# Substitutions in a nanobody against an Acinetobacter DUF3969 protein

The target is a DUF3969 family protein from Acinetobacter.

Target sequence: MKFETNNLNAEFYLASLALGILEAMKQGVVHPDIGIWSLGKLQSSQQFENSLFLSEDLKYVIGCLDEIDVWTSLDPQNGLEKQLIMIDELRVKCLKILKHLDYKEMNLSIELSMDEYDLD

Starting nanobody, numbered sequentially: EVQLVESGGGLVQPGGSLTLSCAASGFGDFFRPGAWYRQAPGKKRELVAFIGTRGSTTYMDSVKGRFTISRDNAKNSVYLQMNSLRAEDTAVYYCAAVSIRNKEVSWGQGTLVTVSS

All structures and outcomes here come from computation, and none has been measured.

## Mutant 1: Trp29, Tyr58, Asn105

The binder takes tryptophan in place of Asp29, tyrosine in place of Thr58 and asparagine in place of Val105. On the target, Asp29 touches Leu42, Thr58 meets Trp71 and Lys82, and Val105 meets Ser73.

Predicted affinity decreases relative to the parent, the best design so far. The binder shifts: Tyr58 lies against target Trp71, Leu74 and Asp75, while Trp29 and Asn105 find no lasting partner. Binder Arg32 loses its salt bridges and Tyr37 its hydrogen bond, so the cost may be spread across the interface.

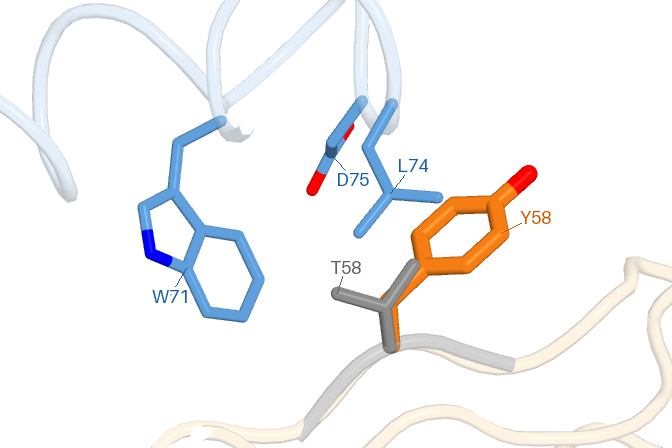
Tyrosine (orange) in place of Thr58 (gray), with target Trp71, Leu74 and Asp75 (blue) and the old binder laid onto the new pose. Throughout, dashed lines are the polar contacts of just the one model drawn; the text counts only contacts that most of the models share.

## Mutant 2: Tyr53, Phe103

Tyrosine goes in place of Thr53, which hydrogen bonds to target Glu67. Phenylalanine goes in place of Lys103, which forms a salt bridge with target Asp69 and contacts Val70 and Ser73.

Calculations indicate that the pair strongly disfavors complex formation, and no reliable pose emerges. Crowding at position 53 and the lost charge at 103 are both plausible causes.

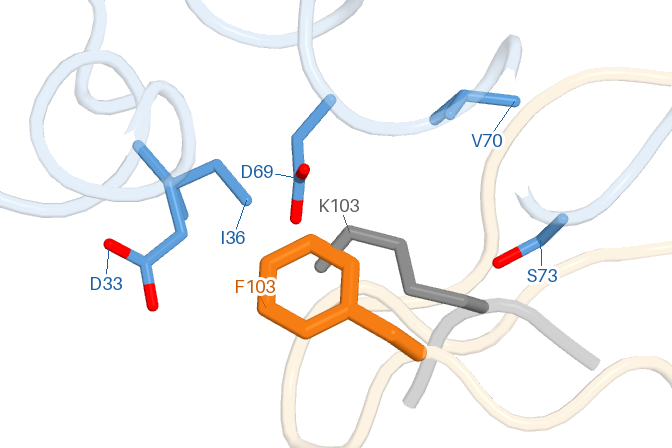
Phenylalanine in place of Lys103, with target Asp69, Val70 and Ser73.

## Mutant 3: Trp50, Asp100, Arg103

Here we have tryptophan in place of Phe50, aspartate in place of Ile100 and arginine in place of Lys103. Phe50 rests on target Trp71 and Leu74, Ile100 covers target Asp66 and Val70, and Lys103 pairs with target Asp69.

The modelled effect on binding is highly unfavorable, with no dependable placement of the binder. Asp100 might repel target Asp66, though its effect is not isolated.

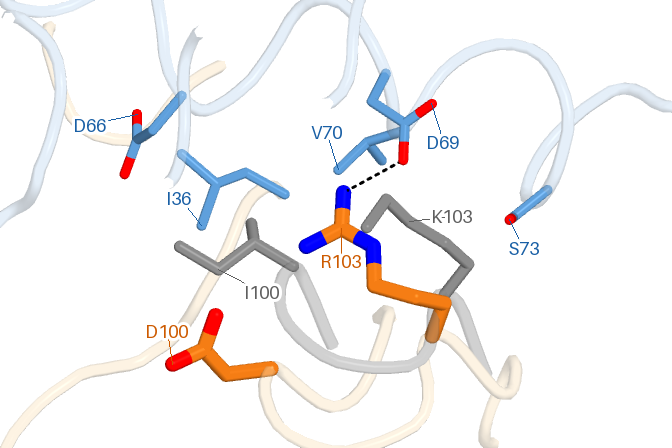
Arginine in place of Lys103 and aspartate in place of Ile100, with target Asp66, Asp69 and Val70.

## Mutant 4: Gly54, His56, Tyr105

This mutant has glycine in place of Arg54, histidine in place of Ser56 and tyrosine in place of Val105. Arg54 pairs with target Glu49 and lies along Tyr60, Gly63 and Cys64. Ser56 and Val105 touch target Tyr60 and Ser73, respectively.

The prediction is greatly reduced binding, without a trustworthy pose. Glycine removes a long, well-connected side chain and may loosen the loop, which could explain part of the loss.

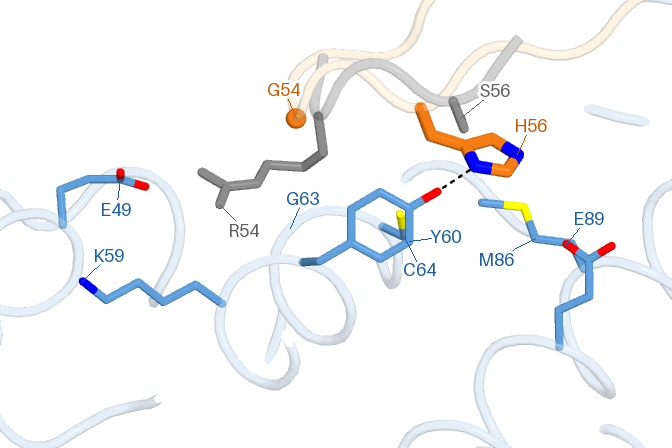
Glycine in place of Arg54 and histidine in place of Ser56, with target Glu49, Tyr60 and Cys64.

## Mutant 5: Gly35, Met50, Gln98

Next come glycine in place of Ala35, methionine in place of Phe50 and glutamine in place of Val98. All three border target Leu74, Ala35 only faintly. Phe50 also meets target Trp71, and Val98 target Val70.

Computed affinity falls far below the parent's, and the binder cannot be placed with confidence. Flexible or polar replacements probably cover this hydrophobic patch poorly.

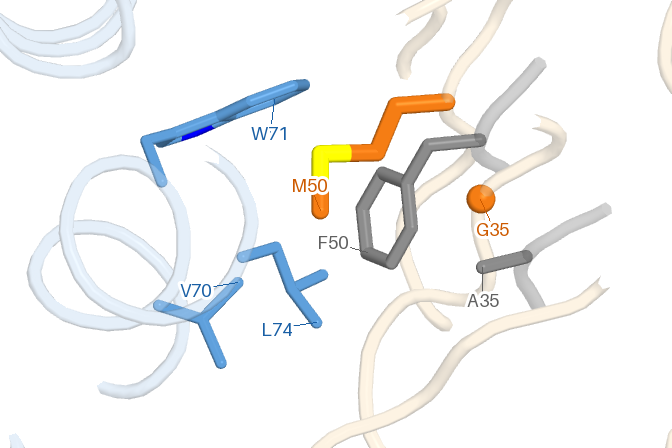
Methionine in place of Phe50 and glycine in place of Ala35, with target Val70, Trp71 and Leu74.

## Mutant 6: Met54, Tyr105

Methionine stands in place of Arg54, the partner of target Glu49, and tyrosine in place of Val105, beside target Ser73.

According to the calculations, this disfavors complex formation. Met54 keeps arginine's packing but cannot form its salt bridge, and Tyr105 hydrogen bonds to the backbone of target Leu74. The pose moves, bringing binder Arg101 near target Lys41. Both the missing bridge and this like-charge approach may contribute.

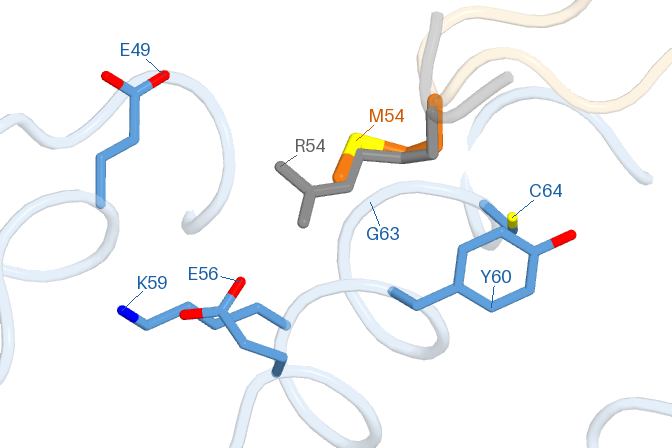
Methionine in place of Arg54, with target Glu49, Tyr60, Gly63 and Cys64.

## Mutant 7: Leu29, Ile50, Ser53

The substitutions are leucine in place of Asp29, isoleucine in place of Phe50 and serine in place of Thr53. On the target, the first old residue touches Leu42, the second Trp71 and Leu74, and the third Glu67.

For predicted binding, the combination is unfavorable. Leu29 has no stable contact, Ile50 keeps both partners, and Ser53 retains the hydrogen bonds without the packing. The smaller side chains may fill the interface less well, despite new contacts from binder Pro33 and Leu47.

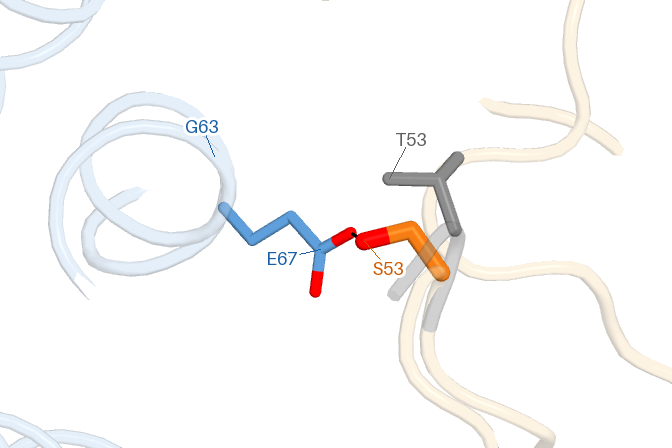
Serine in place of Thr53, with target Gly63 and Glu67.

## Mutant 8: Tyr56

A single substitution puts tyrosine in place of Ser56, which touches target Tyr60.

The predicted call is enhanced binding, and this mutant replaces the starting design as parent. Tyr56 reaches target Met86, and an aromatic ring against methionine is a plausible source of the gain. Binder Pro33 and Leu47 also pick up contacts, while Asp29 and Thr58 give some up.

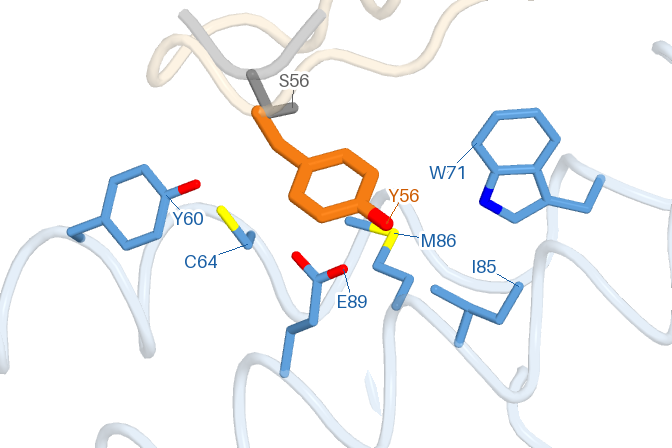
Tyrosine in place of Ser56, with target Tyr60, Met86 and Glu89.

## Mutant 9: Gly32, His56

Glycine goes in place of Arg32, which forms salt bridges with target Asp66 and Glu67, and histidine in place of Tyr56, beside target Met86.

Expected affinity drops sharply relative to the parent. Gly32 makes no lasting contact, and His56 leaves target Met86 to hydrogen bond with Tyr60. Lost packing or a more flexible loop could be responsible, so we cannot simply blame the missing salt bridges.

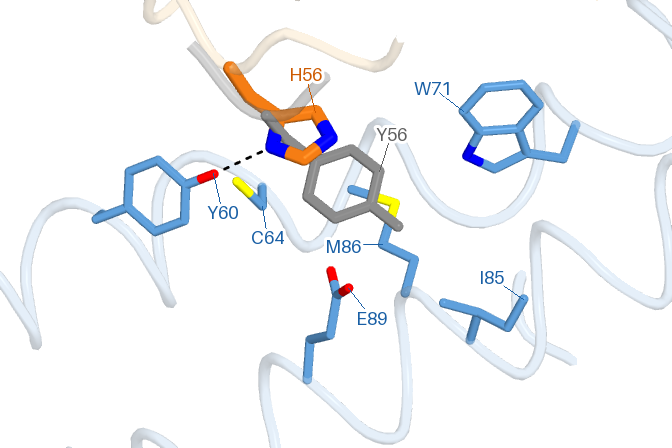
Histidine in place of Tyr56, with target Tyr60 and Met86.

## Mutant 10: Tyr33, Asn53, Arg100

Consider tyrosine in place of Pro33, asparagine in place of Thr53 and arginine in place of Ile100. The first two old residues contact target Glu67, and Ile100 covers target Asp66 and Val70.

Calculations indicate that the set disfavors complex formation. Tyr33 meets target Leu74, Asn53 keeps only the backbone hydrogen bond, and Arg100 pairs with target Asp66. Target Val70 loses packing from binder positions 98, 100 and 103, which may outweigh the new salt bridge.

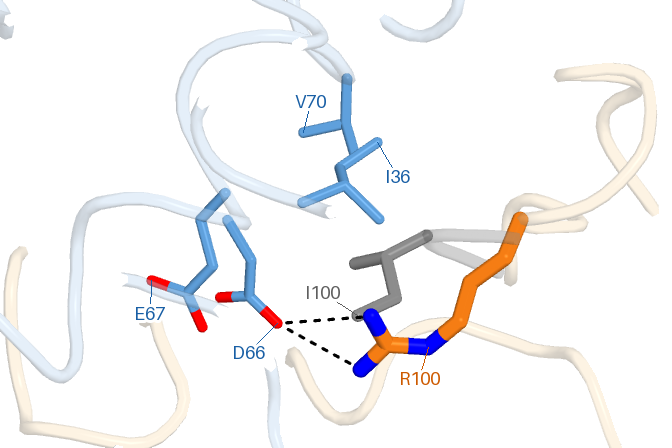
Arginine in place of Ile100, with target Asp66, Glu67 and Val70.

## Mutant 11: Tyr32

The only substitution is tyrosine in place of Arg32, the partner of target Asp66 and Glu67.

There is essentially no effect on modelled binding, and the parent stays. Tyr32 has no persistent contact, so the salt bridges appear dispensable. Such pairs often contribute little, because charges give up favorable interactions with water to form them.

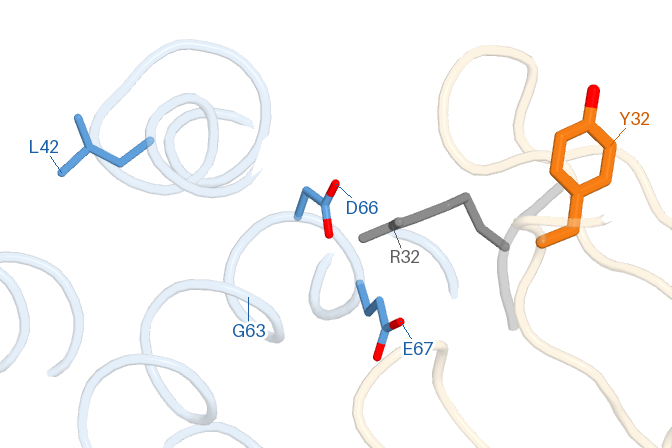
Tyrosine in place of Arg32, with target Asp66 and Glu67.

## Mutant 12: Glu103

Glutamate stands in place of Lys103, which pairs with target Asp69 and contacts Val70 and Ser73.

The prediction is reduced binding. The backbone hydrogen bond to target Ser73 survives, but Glu103 puts a negative charge beside target Asp69. Since this substitution comes alone, it is good evidence that charge matters here.

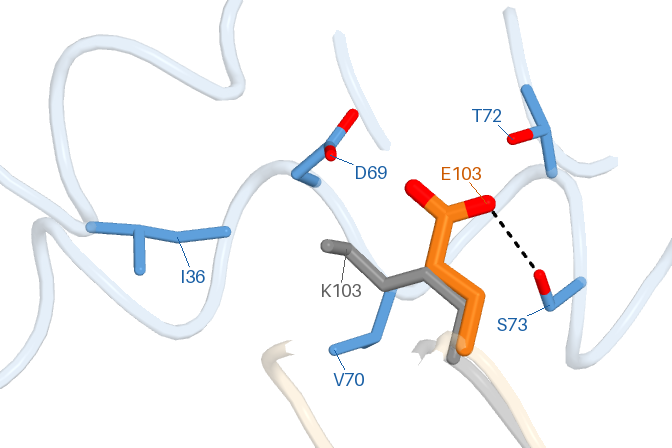
Glutamate in place of Lys103, with target Asp69, Val70 and Ser73.

## Mutant 13: Asp98, Val103

Aspartate goes in place of Val98, which rests on target Val70 and Leu74, and valine in place of Lys103, the partner of target Asp69.

Predicted affinity is far lower than the parent's. Asp98 only grazes target Val70, and Val103 holds no steady contact. The mutant probably pays both for a charge beside a hydrophobic surface and for the lost salt bridge.

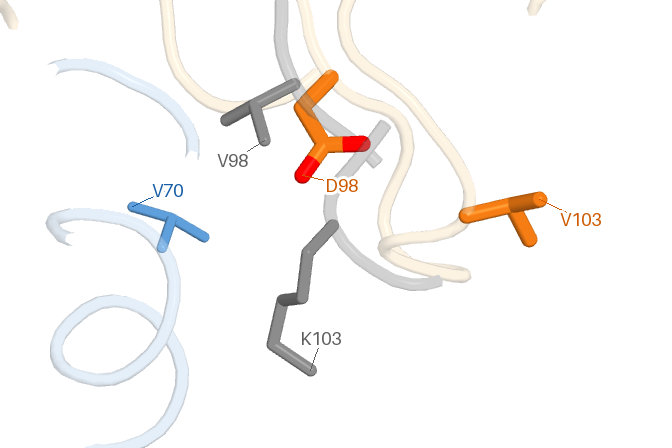
Valine in place of Lys103 and aspartate in place of Val98, with target Val70 and the old binder laid onto the new pose.

## Mutant 14: Lys52, His54, Val58

This mutant carries lysine in place of Gly52, histidine in place of Arg54 and valine in place of Thr58. Gly52 grazes target Glu67, Arg54 reaches along target Tyr60 to Glu49, and Thr58 touches target Trp71.

In the calculations, complex formation is strongly disfavored, and no credible pose results. Lysine may not fit where glycine sits, and histidine lacks arginine's reach and dependable charge.

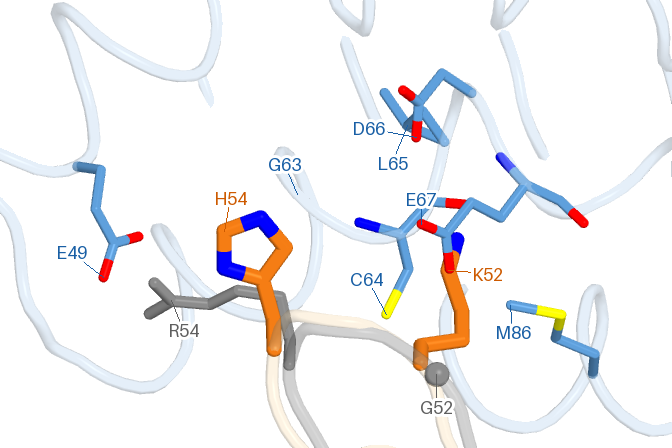
Histidine in place of Arg54 and lysine in place of Gly52, with target Glu49, Cys64 and Glu67.

## Mutant 15: Lys56, Trp98

We have lysine in place of Tyr56, beside target Met86, and tryptophan in place of Val98, against target Val70 and Leu74.

The pair is very unfavorable for computed binding. Lys56 trades packing for a salt bridge with target Glu89, and Trp98 adds target Ser73 to its partners. Binder Leu47, Thr53 and Lys103 lose packing, so the bulky indole may be disturbing the fit, with the missing tyrosine ring adding to the cost.

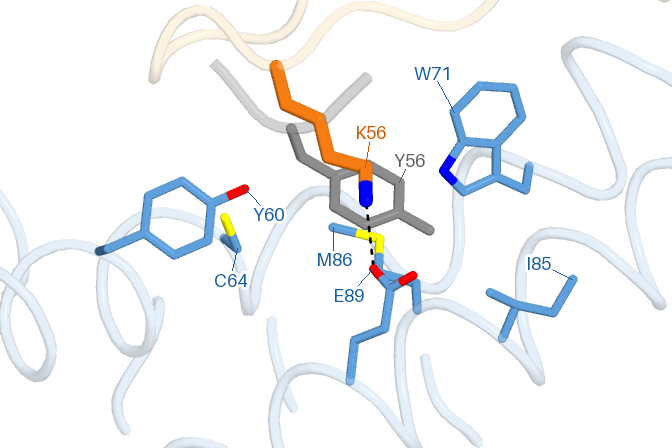
Lysine in place of Tyr56, with target Met86 and Glu89.

## Mutant 16: Tyr50, Ala52, Arg100

Now come tyrosine in place of Phe50, alanine in place of Gly52 and arginine in place of Ile100. Phe50 contacts target Trp71 and Leu74, Gly52 brushes target Glu67, and Ile100 covers target Asp66 and Val70.

The predicted call is much weaker binding. Tyr50 adds a hydrogen bond to the backbone of target Glu67, and Arg100 pairs with target Asp66 but leaves Val70. As in mutant 10, new polar contacts seem not to repay lost packing.

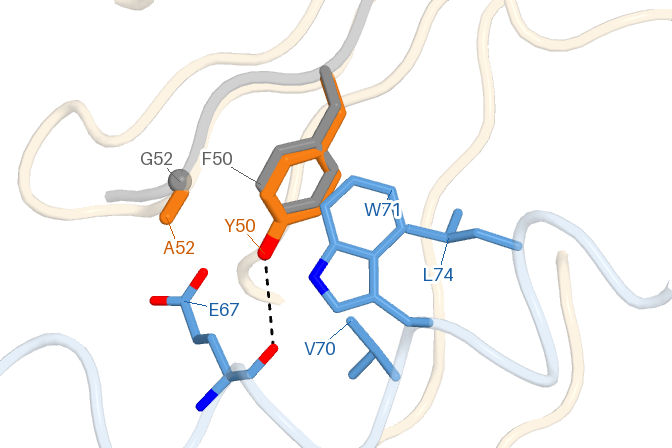
Tyrosine in place of Phe50 and alanine in place of Gly52, with target Glu67, Trp71 and Leu74.

## Mutant 17: Ile33, Tyr55, Arg56

The binder takes isoleucine in place of Pro33, tyrosine in place of Gly55 and arginine in place of Tyr56. The old residues touch target Glu67, Tyr60 (faintly) and Met86, respectively.

Modelled affinity decreases relative to the parent. Ile33 adds target Val70, Tyr55 finds no stable partner, and Arg56 lies along target Tyr60, Cys64 and Met86 while pairing with Glu89. With mixed gains and losses elsewhere, the contacts do not explain the result.

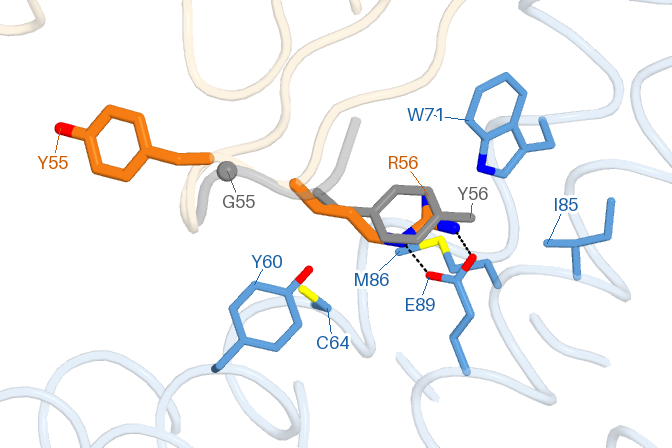
Arginine in place of Tyr56 and tyrosine in place of Gly55, with target Tyr60, Met86 and Glu89.

## Mutant 18: Arg31, Thr100, Ile105

Here we have arginine in place of Phe31, threonine in place of Ile100 and isoleucine in place of Val105. Phe31 has no lasting contact, Ile100 covers target Asp66 and Val70, and Val105 touches target Ser73.

Calculations indicate that the set favors complex formation, and it becomes the parent. Thr100 hydrogen bonds to target Asp66 while packing against Asp66, Glu67 and Val70. Ile105 reaches target Leu74, and Arg31 stays unengaged. Adding a polar bond while keeping the packing may help, though no substitution can take sole credit.

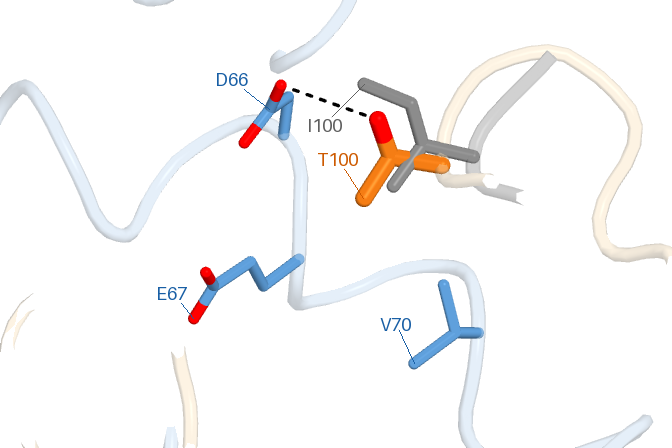
Threonine in place of Ile100, with target Asp66, Glu67 and Val70.

## Mutant 19: Val53, Ser58

Valine goes in place of Thr53, which hydrogen bonds to target Glu67 through both backbone and side chain, and serine in place of Thr58, beside target Trp71.

The expected effect on binding is favorable, and both substitutions are kept. Val53 retains the backbone bond, so the hydroxyl appears unnecessary. Ser58 still touches target Trp71, and binder Leu47 now joins it, perhaps because serine leaves more room.

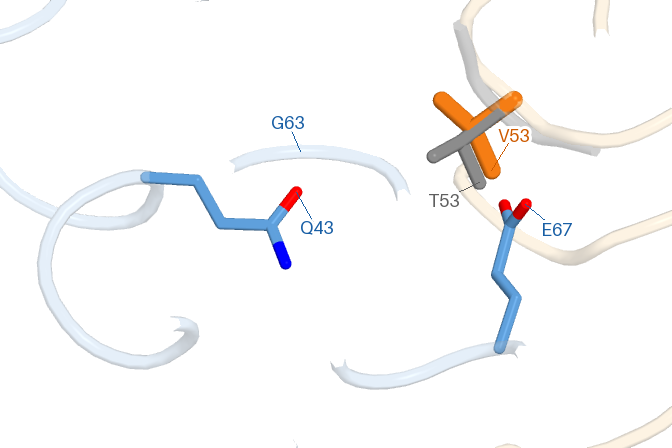
Valine in place of Thr53, with target Gln43, Gly63 and Glu67.

## The final design

Mutant 19 is the best overall, with a confidently modelled interface and far better predicted binding than the start. It carries Arg31, Val53, Tyr56, Ser58, Thr100 and Ile105.

Final sequence: EVQLVESGGGLVQPGGSLTLSCAASGFGDFRRPGAWYRQAPGKKRELVAFIGVRGYTSYMDSVKGRFTISRDNAKNSVYLQMNSLRAEDTAVYYCAAVSTRNKEISWGQGTLVTVSS

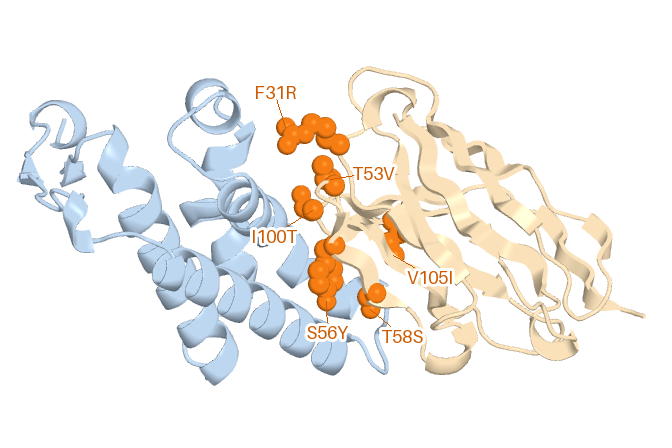
The final complex, with the target pale blue, the binder pale orange and side chains that differ from the start as orange spheres.

## What this target wants from a binder

The predictions favor close hydrophobic cover over target Val70, Trp71 and Leu74. The binder supplies it with aromatic Tyr37 and Phe50 and aliphatic Leu47, Val98 and Ile105, alongside a small Ser58. Binder Tyr56, against target Met86, is the only gain traced to a single substitution.

Around this patch, the favored designs meet the target's acids selectively. Arg54 pairs with target Glu49, Lys103 with target Asp69, and compact Thr100 hydrogen bonds to target Asp66. Position 53 suits a small branched residue whose backbone bonds to target Glu67. The salt bridges of binder Arg32 appear optional.

The predictions disfavor a negative charge at binder position 103. Less certainly, because these substitutions come in combinations, they argue against polar or bulky residues at 98, charged residues at 56 or 100, and replacing Phe50, Gly52 or Arg54. Above all, they favor preserving the packing over trading it for another salt bridge.